Biochemist: Which surface of the target, a DUF5615 domain-containing protein from the PVC group, does this antibody Fv cover?

Structural biologist: A patch made of helices, a short strand and neighboring loops, where nonpolar side chains lie among charged ones.

Biochemist: Here is the target sequence: MSEIRLYVDEDASEGAVIVALRARGIDVVTTAETGHLGVADADQLAWATEQERVLYTFNVRDFARLHGEYLSKGLRHCGIVVLPDQHCSTREKIRRVARFIRSKTAEDMSGHMEYL

And here is the starting antibody: VH: EVQLVESGGGLVQPGGSLRLSCAASGFTFMVNNMNWVRQAPGKGLEWVGEIKSRIYRGTTHYAESVKGRFTISRDDSKNSLYLQMNSLKTEDTAVYYCARQDEKYDSSGNKLLFIDPWGQGTTVTVSS VL: DIVMTQTPLSLSVTPGQPASISCKSSQSLLSSNGNSRLNWVLQKPGQSPQRLIYEASNRASGVPDRFSGSGSGTDFTLKISRVEAEDVGVYYCMQLYSNITFGQGTKLEIK

A model of the two together, with the target as the first chain:
């Protein structure tokens, strides 16, 4: 059983959330830290997959499309997790992400897209 | 398993040309920066150049000793890295390695850089 | 280009004894996050190079704990606490701050 490691896109990388997740021992990397700001979503997903990381994003539409493309081509990514309700509080975002991390393994997320 | 396999080495005369290939497998080639490194007989390691992934628009950089004569390219659809060597000189005689630049992140999100894996190398001999 | 200078260029060591290799760069290798872009690689006889230490002090997976790296900025050291026969080869420091450059190599032999 492997723990989930996150790759967080620019819009989802609120400082308070990142600090809180790391304080809980969750392995998190952001697009700013990798130098990947402005990189196309398809390349972000490919890079996250190379790093064996689940991509955490607010962007439901673009990543649902990419997920569908992977399925149709028989390709696998390491997982996508989406928070569709961007308006919830920072505390609620932390709670949802932390609960998700505790409930799933890296193996569970292979080739899957989850909504929080 | 992550692998890099070089090919295309051989004997060539000074002034000639040769194209080396590096076949990558076991990782997502198109998002990785790649390097060529060479080692002349009995000598140390010498960086030849790099090609960045398409995340960085495939930008290339070269050692001064090869600039203008060597061209690095990649074909992401074939998971392949190439080194085109023109105007070869006897001092280009070496074993040529391809190598992947890779990265890890520490608990604070700081980037840690390293080179892994290295291929097994292909030998180029430039001799009259 | 950043010049990397290794000393010594050759070591002959009795098994079980320590070894120390120095590497100096012509300019700082310190990144904005405080890590030094300095790697050590080992090339065993007849083999391609293999990773040993990254970011000055981190051992690569599978590297025995008798290997340690230290230093920051411009001055770096690789230490082997007790040299073993399998440690024979040429050790290179390598900077990843800019276009890669290598030290001249240090050949380690068993006496």
């Amino acid at each position: 059983m492997s723990e989930i490691r996150l790759y967080v896109d620019e819009d989802a990388s609120e400082g308070a959330v990142i600090v809180a997740l790391r304080a809980r021992g969750i392995d998190v990397v952001t697009t700013a830290e990798t130098g990947h700001l402005g990189v196309a979503d398809a390349d972000q997903l490919a890079w996250a997959t190379e790093q064996e990381r689940v991509l955490y994003t607010f962007n439901v539409r673009d990543f649902a499309r990419l997920h569908g493309e992977y399925l149709s081509k028989g390709l696998r990514h390491c997982g996508i997790v989406v928070l569709p309700d961007q308006h919830c509080s920072t505390r609620e975002k932390i709670r949802r992400v932390a609960r998700f991390i505790r409930s799933k393994t890296a193996e569970d997320m292979s080739g899957h897209m989850e909504y929080l | 398993e992550v692998q890099l396999v070089e090919s295309g080495g051989g004997l060539v005369q000074p002034g000639g040309s040769l194209r080396l290939s590096c076949a990558a497998s076991g990782f997502t080639f198109m998002v990785n920066n790649m390097n060529w490194v060479r080692q002349a007989p009995g000598k140390g390691l010498e960086w030849v150049g790099e090609i960045k992934s398409r995340i960085y628009r495939g930008t290339t950089h070269y050692a001064e000793s090869v600039k203008g004569r060597f061209t690095i390219s990649r074909d992401d659809s074939k998971n392949s890295l190439y080194l085109q060597m023109n105007s070869l000189k006897t001092e280009d005689t070496a074993v040529y390695y391809c190598a992947r630049q890779d990265e890890k992140y520490d608990s604070s999100g700081n980037k840690l850089l390293f080179i892994d894996p290295w291929g097994q190398g292909t030998t180029v001999t430039v001799s009259s | 280009d950043i010049v990397m200078t290794q000393t010594p260029l050759s070591l002959s060591v009795t098994p079980g004894q320590p070894a120390s290799i120095s590497c100096k760069s012509s300019q700082s290798l310190l990144s904005s996050n405080g890590n030094s872009r300095l790697n050590w690689v080992l090339q065993k006889p007849g083999q391609s190079p293999q990773r040993l230490i990254y970011e000055a002090s981190n051992r690569a997976s599978g590297v025995p704990d008798r290997f340690s790296g230290s230093g920051s900025g411009t001055d770096f050291t690789l230490k082997i606490s007790r040299v073993e026969a399998e440690d024979v080869g040429v050790y290179y420091c390598m900077q990843l701050y800019s276009n890669i450059t290598f030290g001249q190599g240090t050949k380690l032999e068993i006496k």

How should I read the comparisons?

Structural biologist: Every structure, and every gain, loss or lack of change, is a computational estimate rather than a measurement. HC and LC denote the antibody's heavy and light chains, numbered sequentially instead of by an antibody scheme. Each round mutates the template, meaning the best design so far, and is compared with it.

Biochemist: The first round is HC T28I, in CDR-H1. The threonine rests against target E50 and hydrogen-bonds to it through both side chain and backbone. What happens?

Structural biologist: The mutation is computed to be favorable and enters the template. Isoleucine keeps the backbone bond and lies across target A46, T49 and E50, while HC N32 gains a hydrogen bond to E50. Broader nonpolar contact with this helix, together with the neighbor's new bond, probably outweighs the lost hydroxyl.

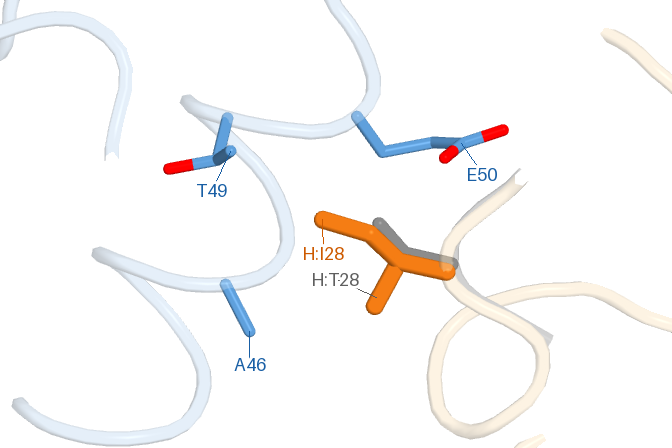
HC T28I beside target A46, T49 and E50, with the old side chain in gray, the new one in orange and target residues in blue. In every panel, a dashed line is a polar contact in that particular model; the text follows the consensus of the predictions, so the two can differ.

Biochemist: What about HC I28H, replacing the isoleucine that now touches target A46, T49 and E50?

Structural biologist: That variant is a poorer predicted binder, so isoleucine stays. Histidine reaches the same residues and adds its own hydrogen bond to target E50, but the bond from HC N32 disappears. A polar residue here, whether threonine or histidine, may compete with that neighbor for the glutamate.

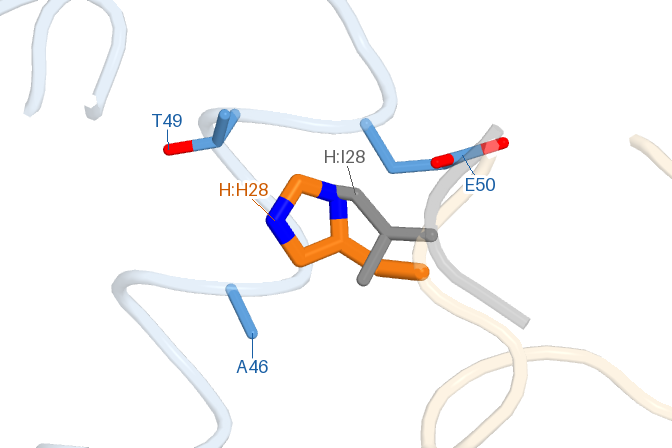
HC I28H with target A46, T49 and E50.

Biochemist: HC N32, also in CDR-H1, touches target E50 and hydrogen-bonds to it. How does HC N32Q fare?

Structural biologist: It is computed to be about neutral, and the template keeps asparagine. Glutamine makes the same kinds of contact with target E50, which suggests that a longer amide simply does the same job.

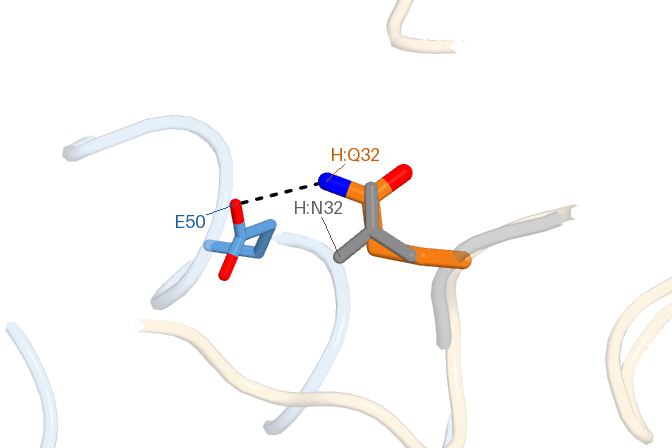
HC N32Q next to target E50.

Biochemist: In CDR-H3, HC R100 forms a salt bridge with target E50. What does HC R100F do?

Structural biologist: It is computed to be strongly unfavorable and is dropped. The antibody can't be placed reliably on the target, so there are no new contacts to describe. Phenylalanine cannot pair with a carboxylate, and losing that positive charge may be especially costly with the acidic HC D102 also near target E50.

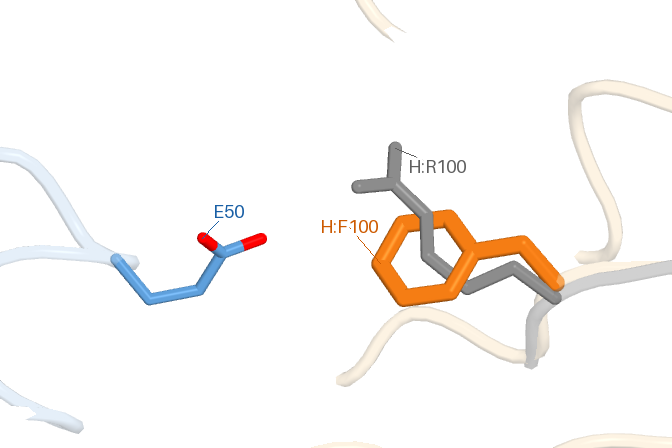
HC R100F overlaid on the template's pose, with target E50.

Biochemist: Next comes HC I55Y/S107E. The isoleucine, in CDR-H2, nestles against target H36, V39 and W47, while the serine, in CDR-H3, just grazes target R22.

Structural biologist: The pair gives a much poorer predicted binder, and neither mutation is kept. No dependable arrangement of the complex emerges. Tyrosine may be too bulky for the isoleucine's niche, or glutamate may suit its surroundings badly, but this round can't separate their effects.

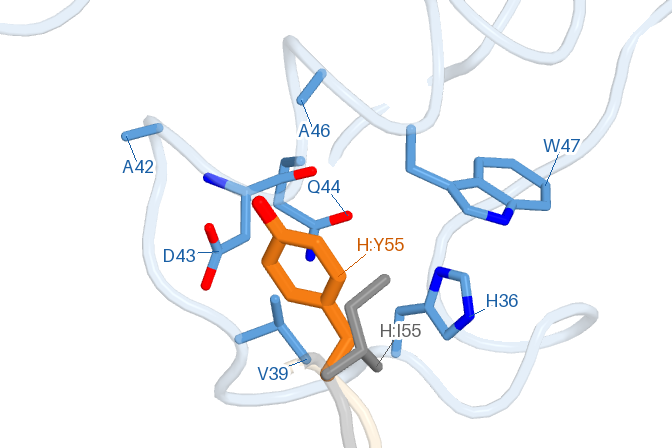
HC I55Y overlaid on the template's pose, with target residues including H36, V39 and W47.

Biochemist: And HC Y105N? That CDR-H3 tyrosine lies against target V29, T34 and W47.

Structural biologist: This mutation is computed to be highly unfavorable, so tyrosine remains. The variant's binding geometry is uncertain, but a small polar amide presumably can't cover the largely nonpolar patch that the ring spans.

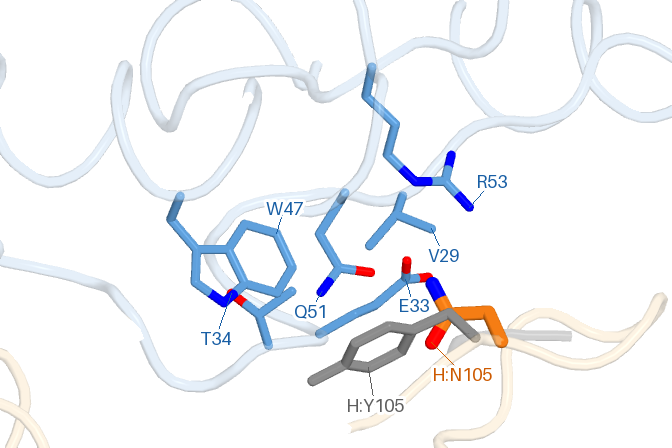
HC Y105N placed on the template's pose, near target V29, T34 and W47.

Biochemist: What happens with HC S107G, at the serine that brushes target R22?

Structural biologist: The result is a better predicted binder and becomes the template, now carrying HC T28I/S107G. The glycine backbone hydrogen-bonds to target R22 and to the backbone of target V28, and HC D102 no longer sits close to the like-charged target E50. Glycine's small size and flexibility probably let the loop settle against the target's strand.

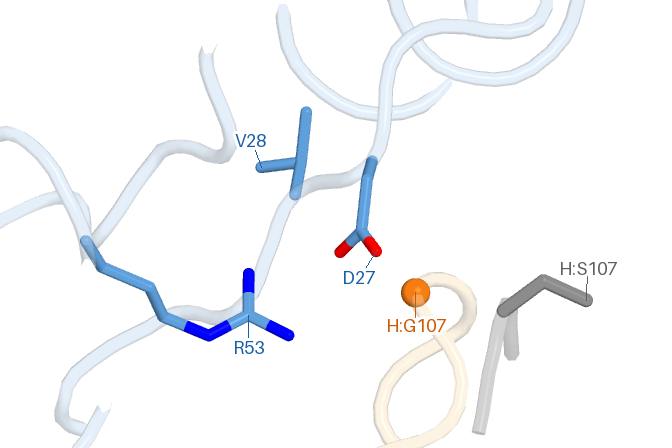
HC S107G with target D27, V28 and R53.

Biochemist: Now take HC R54S/Y105F. The CDR-H2 arginine touches target D43 and forms a salt bridge with it. The tyrosine still covers target V29, T34 and W47, and in this template its backbone hydrogen-bonds to target R53.

Structural biologist: Together they are computed to be very unfavorable, and the template stands. The modelled placement is too uncertain to interpret. Serine gives up the charge pairing and phenylalanine gives up a hydroxyl. Either loss could matter, so we can't tell whether phenylalanine alone would be tolerated.

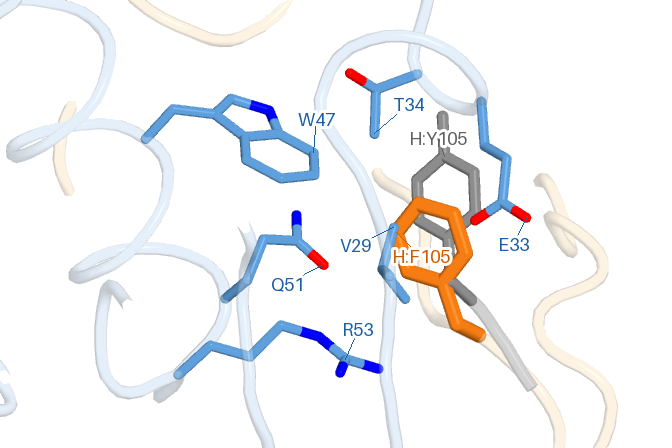
HC Y105F superimposed on the template's pose, with target residues including V29, T34, W47 and R53.

Biochemist: HC E103, in CDR-H3, makes a backbone hydrogen bond to target Q51. What comes of HC E103K?

Structural biologist: A far poorer predicted binder, which is set aside. It has no well-defined position on the target. The old contact doesn't explain this, since lysine could offer the same backbone. Reversing the charge might disturb the loop's own shape, but that is conjecture.

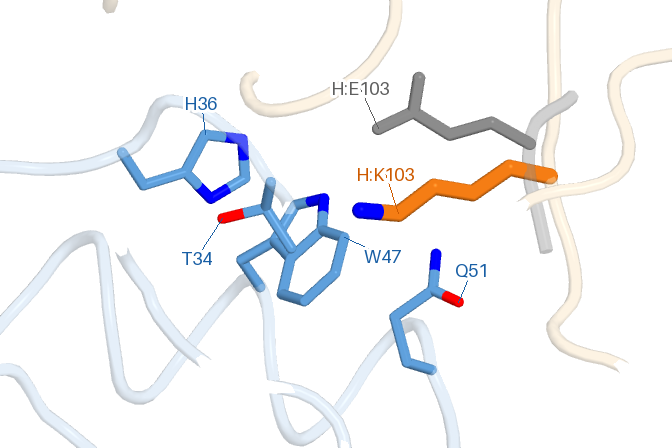
HC E103K overlaid on the template's pose, with target T34, H36, W47 and Q51.

Biochemist: How about HC K111Q? This CDR-H3 lysine touches target T34 in the starting design but has no consistent partner in the current template.

Structural biologist: Predicted binding is essentially unchanged, and lysine is retained. Glutamine finds no lasting contact either, so this side chain seems to contribute little to the present interface.

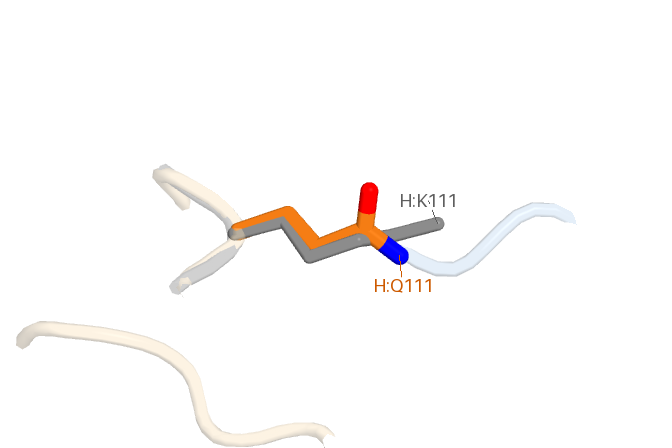
HC K111Q, with no target residue near enough to be drawn.

Biochemist: Then there is HC Y105K, at the tyrosine that covers target V29, T34 and W47 and bonds through its backbone to target R53.

Structural biologist: Lysine is computed to be strongly unfavorable and isn't carried forward. The complex can't be modelled with confidence. Lysine has length but no flat ring, and it would bring a charge onto a mostly nonpolar patch near target R53, so reach alone is apparently not enough.

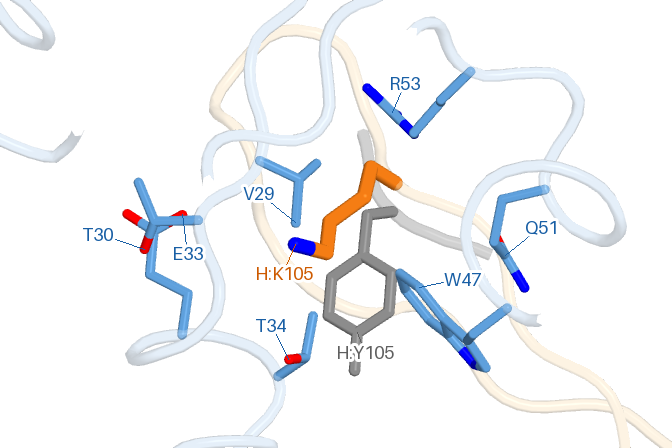
HC Y105K placed on the template's pose, among target residues including V29, T34, W47 and R53.

Biochemist: What about HC N32K/S108R? The asparagine touches and hydrogen-bonds to target E50, while the CDR-H3 serine only skims target R22, V28 and E33.

Structural biologist: This combination is computed to be favorable, and both mutations join the template. HC K32 lies against target E50 and forms a salt bridge, whereas HC R108 stays as peripheral as the serine. Elsewhere, HC E103 gains a hydrogen bond to target W47, but HC D102 is again near target E50. HC I28 also loses contact with target A46, HC Y56 its hydrogen bond to target H36, and HC Y105 its backbone bond to target R53. The new salt bridge is a plausible source of the gain, though neither mutation appears alone, so neither can take the credit.

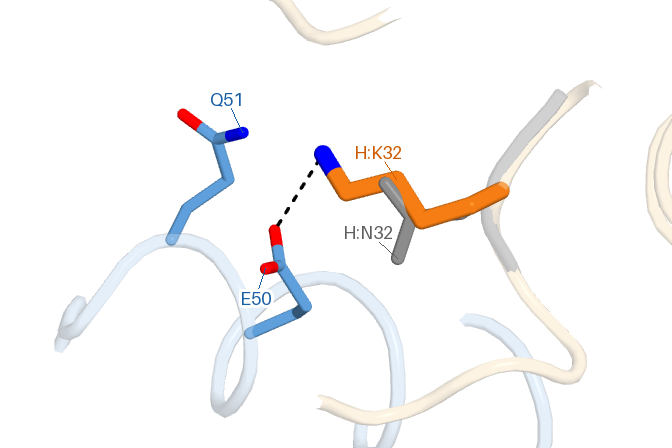
HC N32K beside target E50 and Q51.

Biochemist: In this template, HC Y105 still sits on target V29, T34 and W47. How does HC Y105P turn out?

Structural biologist: It makes a much poorer predicted binder, so the template holds. Proline touches target V29 and W47 but misses T34, and a regained backbone bond from HC G107 to target R22 doesn't compensate. Like asparagine and lysine, proline lacks the broad aromatic face this patch seems to prefer, and it may also strain the loop.

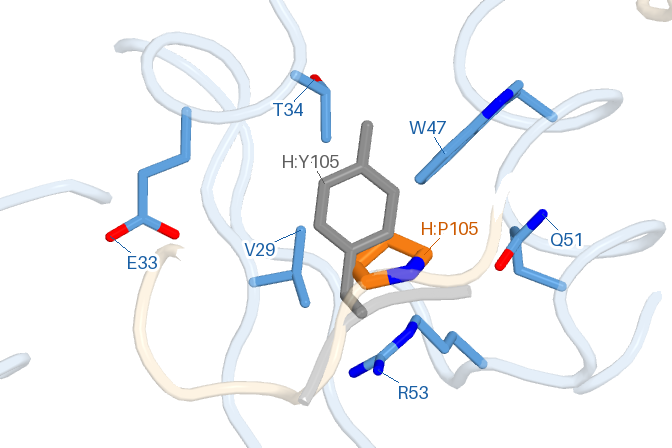
HC Y105P with target residues including V29, T34 and W47.

Biochemist: Consider HC Y56S/G107Y. At this point the CDR-H2 tyrosine has only glancing contact with target T34 and H36, and the glycine with target R22, I26, D27 and V28.

Structural biologist: The pair is computed to be unfavorable and is left out. HC S56 makes no persistent contact, and HC Y107 merely brushes target R22. A bulky ring may hold CDR-H3 off the strand, or the tyrosine lost from CDR-H2 may support the edge of the interface. Their contributions can't be disentangled here.

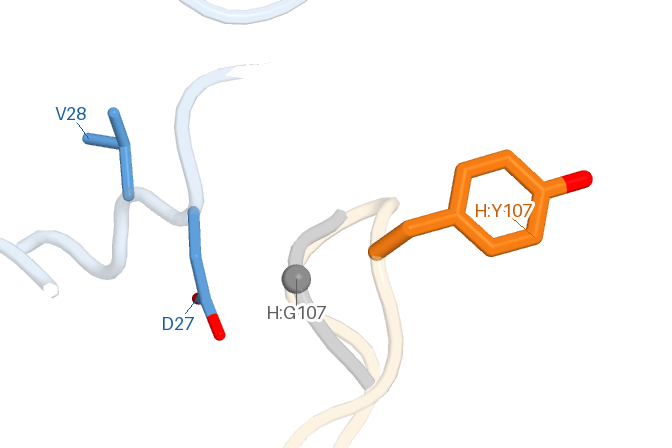
HC G107Y near target D27 and V28.

Biochemist: HC V31, in CDR-H1, fits against target A46, W47 and E50. What is the effect of HC V31H?

Structural biologist: It is computed to be highly unfavorable, and valine stays. Histidine still touches target A46 and W47 and hydrogen-bonds to E50, but other contacts shift. HC I28 trades target T49 for A46, HC K32 loses its packing against target E50, and HC R54 loses its packing against target D43. The larger, polar ring probably acts as a wedge in a spot that valine fills neatly.

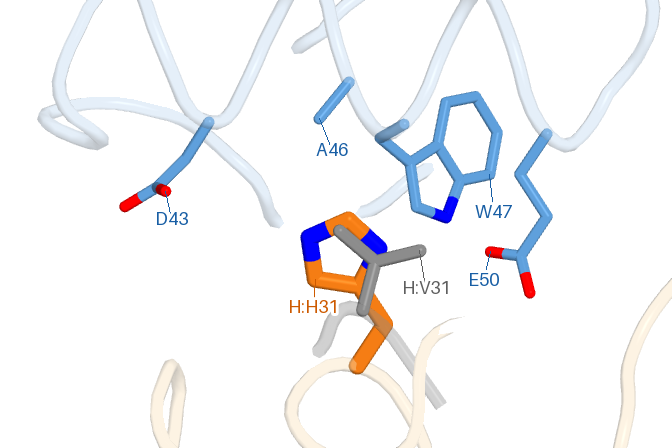
HC V31H with target D43, A46, W47 and E50.

Biochemist: Which design comes out best overall?

Structural biologist: The one carrying HC T28I/N32K/S107G/S108R, with the LC unchanged. It is a far better predicted binder than the start, and its interface is modelled with confidence.

Its sequence is: VH: EVQLVESGGGLVQPGGSLRLSCAASGFIFMVKNMNWVRQAPGKGLEWVGEIKSRIYRGTTHYAESVKGRFTISRDDSKNSLYLQMNSLKTEDTAVYYCARQDEKYDGRGNKLLFIDPWGQGTTVTVSS VL: DIVMTQTPLSLSVTPGQPASISCKSSQSLLSSNGNSRLNWVLQKPGQSPQRLIYEASNRASGVPDRFSGSGSGTDFTLKISRVEAEDVGVYYCMQLYSNITFGQGTKLEIK

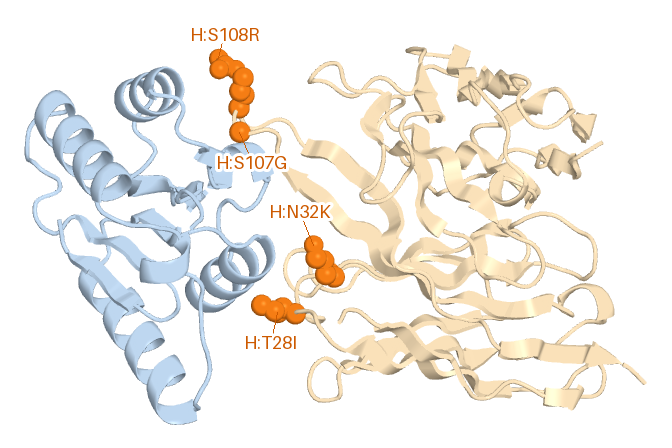
The whole final complex, with the target in pale blue, the binder in pale orange and side chains that differ from the start as orange spheres.

Biochemist: So what does this target want from a binder?

Structural biologist: The predictions favor close nonpolar packing around target W47, supplied by the HC loops: a compact valine at HC 31, an aliphatic residue such as isoleucine at HC 55, and tyrosine at HC 105 reaching across to target V29 and T34. Isoleucine at HC 28 extends that cover along the helix. They also favor positive charge facing the target's acids, with HC K32 and R100 toward E50 and HC R54 toward D43, although the support for HC K32, R54 and I55 comes from paired mutations. In CDR-H3, they prefer glycine at HC 107 and glutamate over lysine at HC 103, while HC 111 accepts either lysine or glutamine.

They argue against removing the aromatic ring at HC 105, swapping the charge at HC 100 for a hydrophobic ring, or putting histidine at HC 28 or 31. On this surface, an added hydrogen bond to target E50 appears to be a poor trade when it disturbs the contacts around it.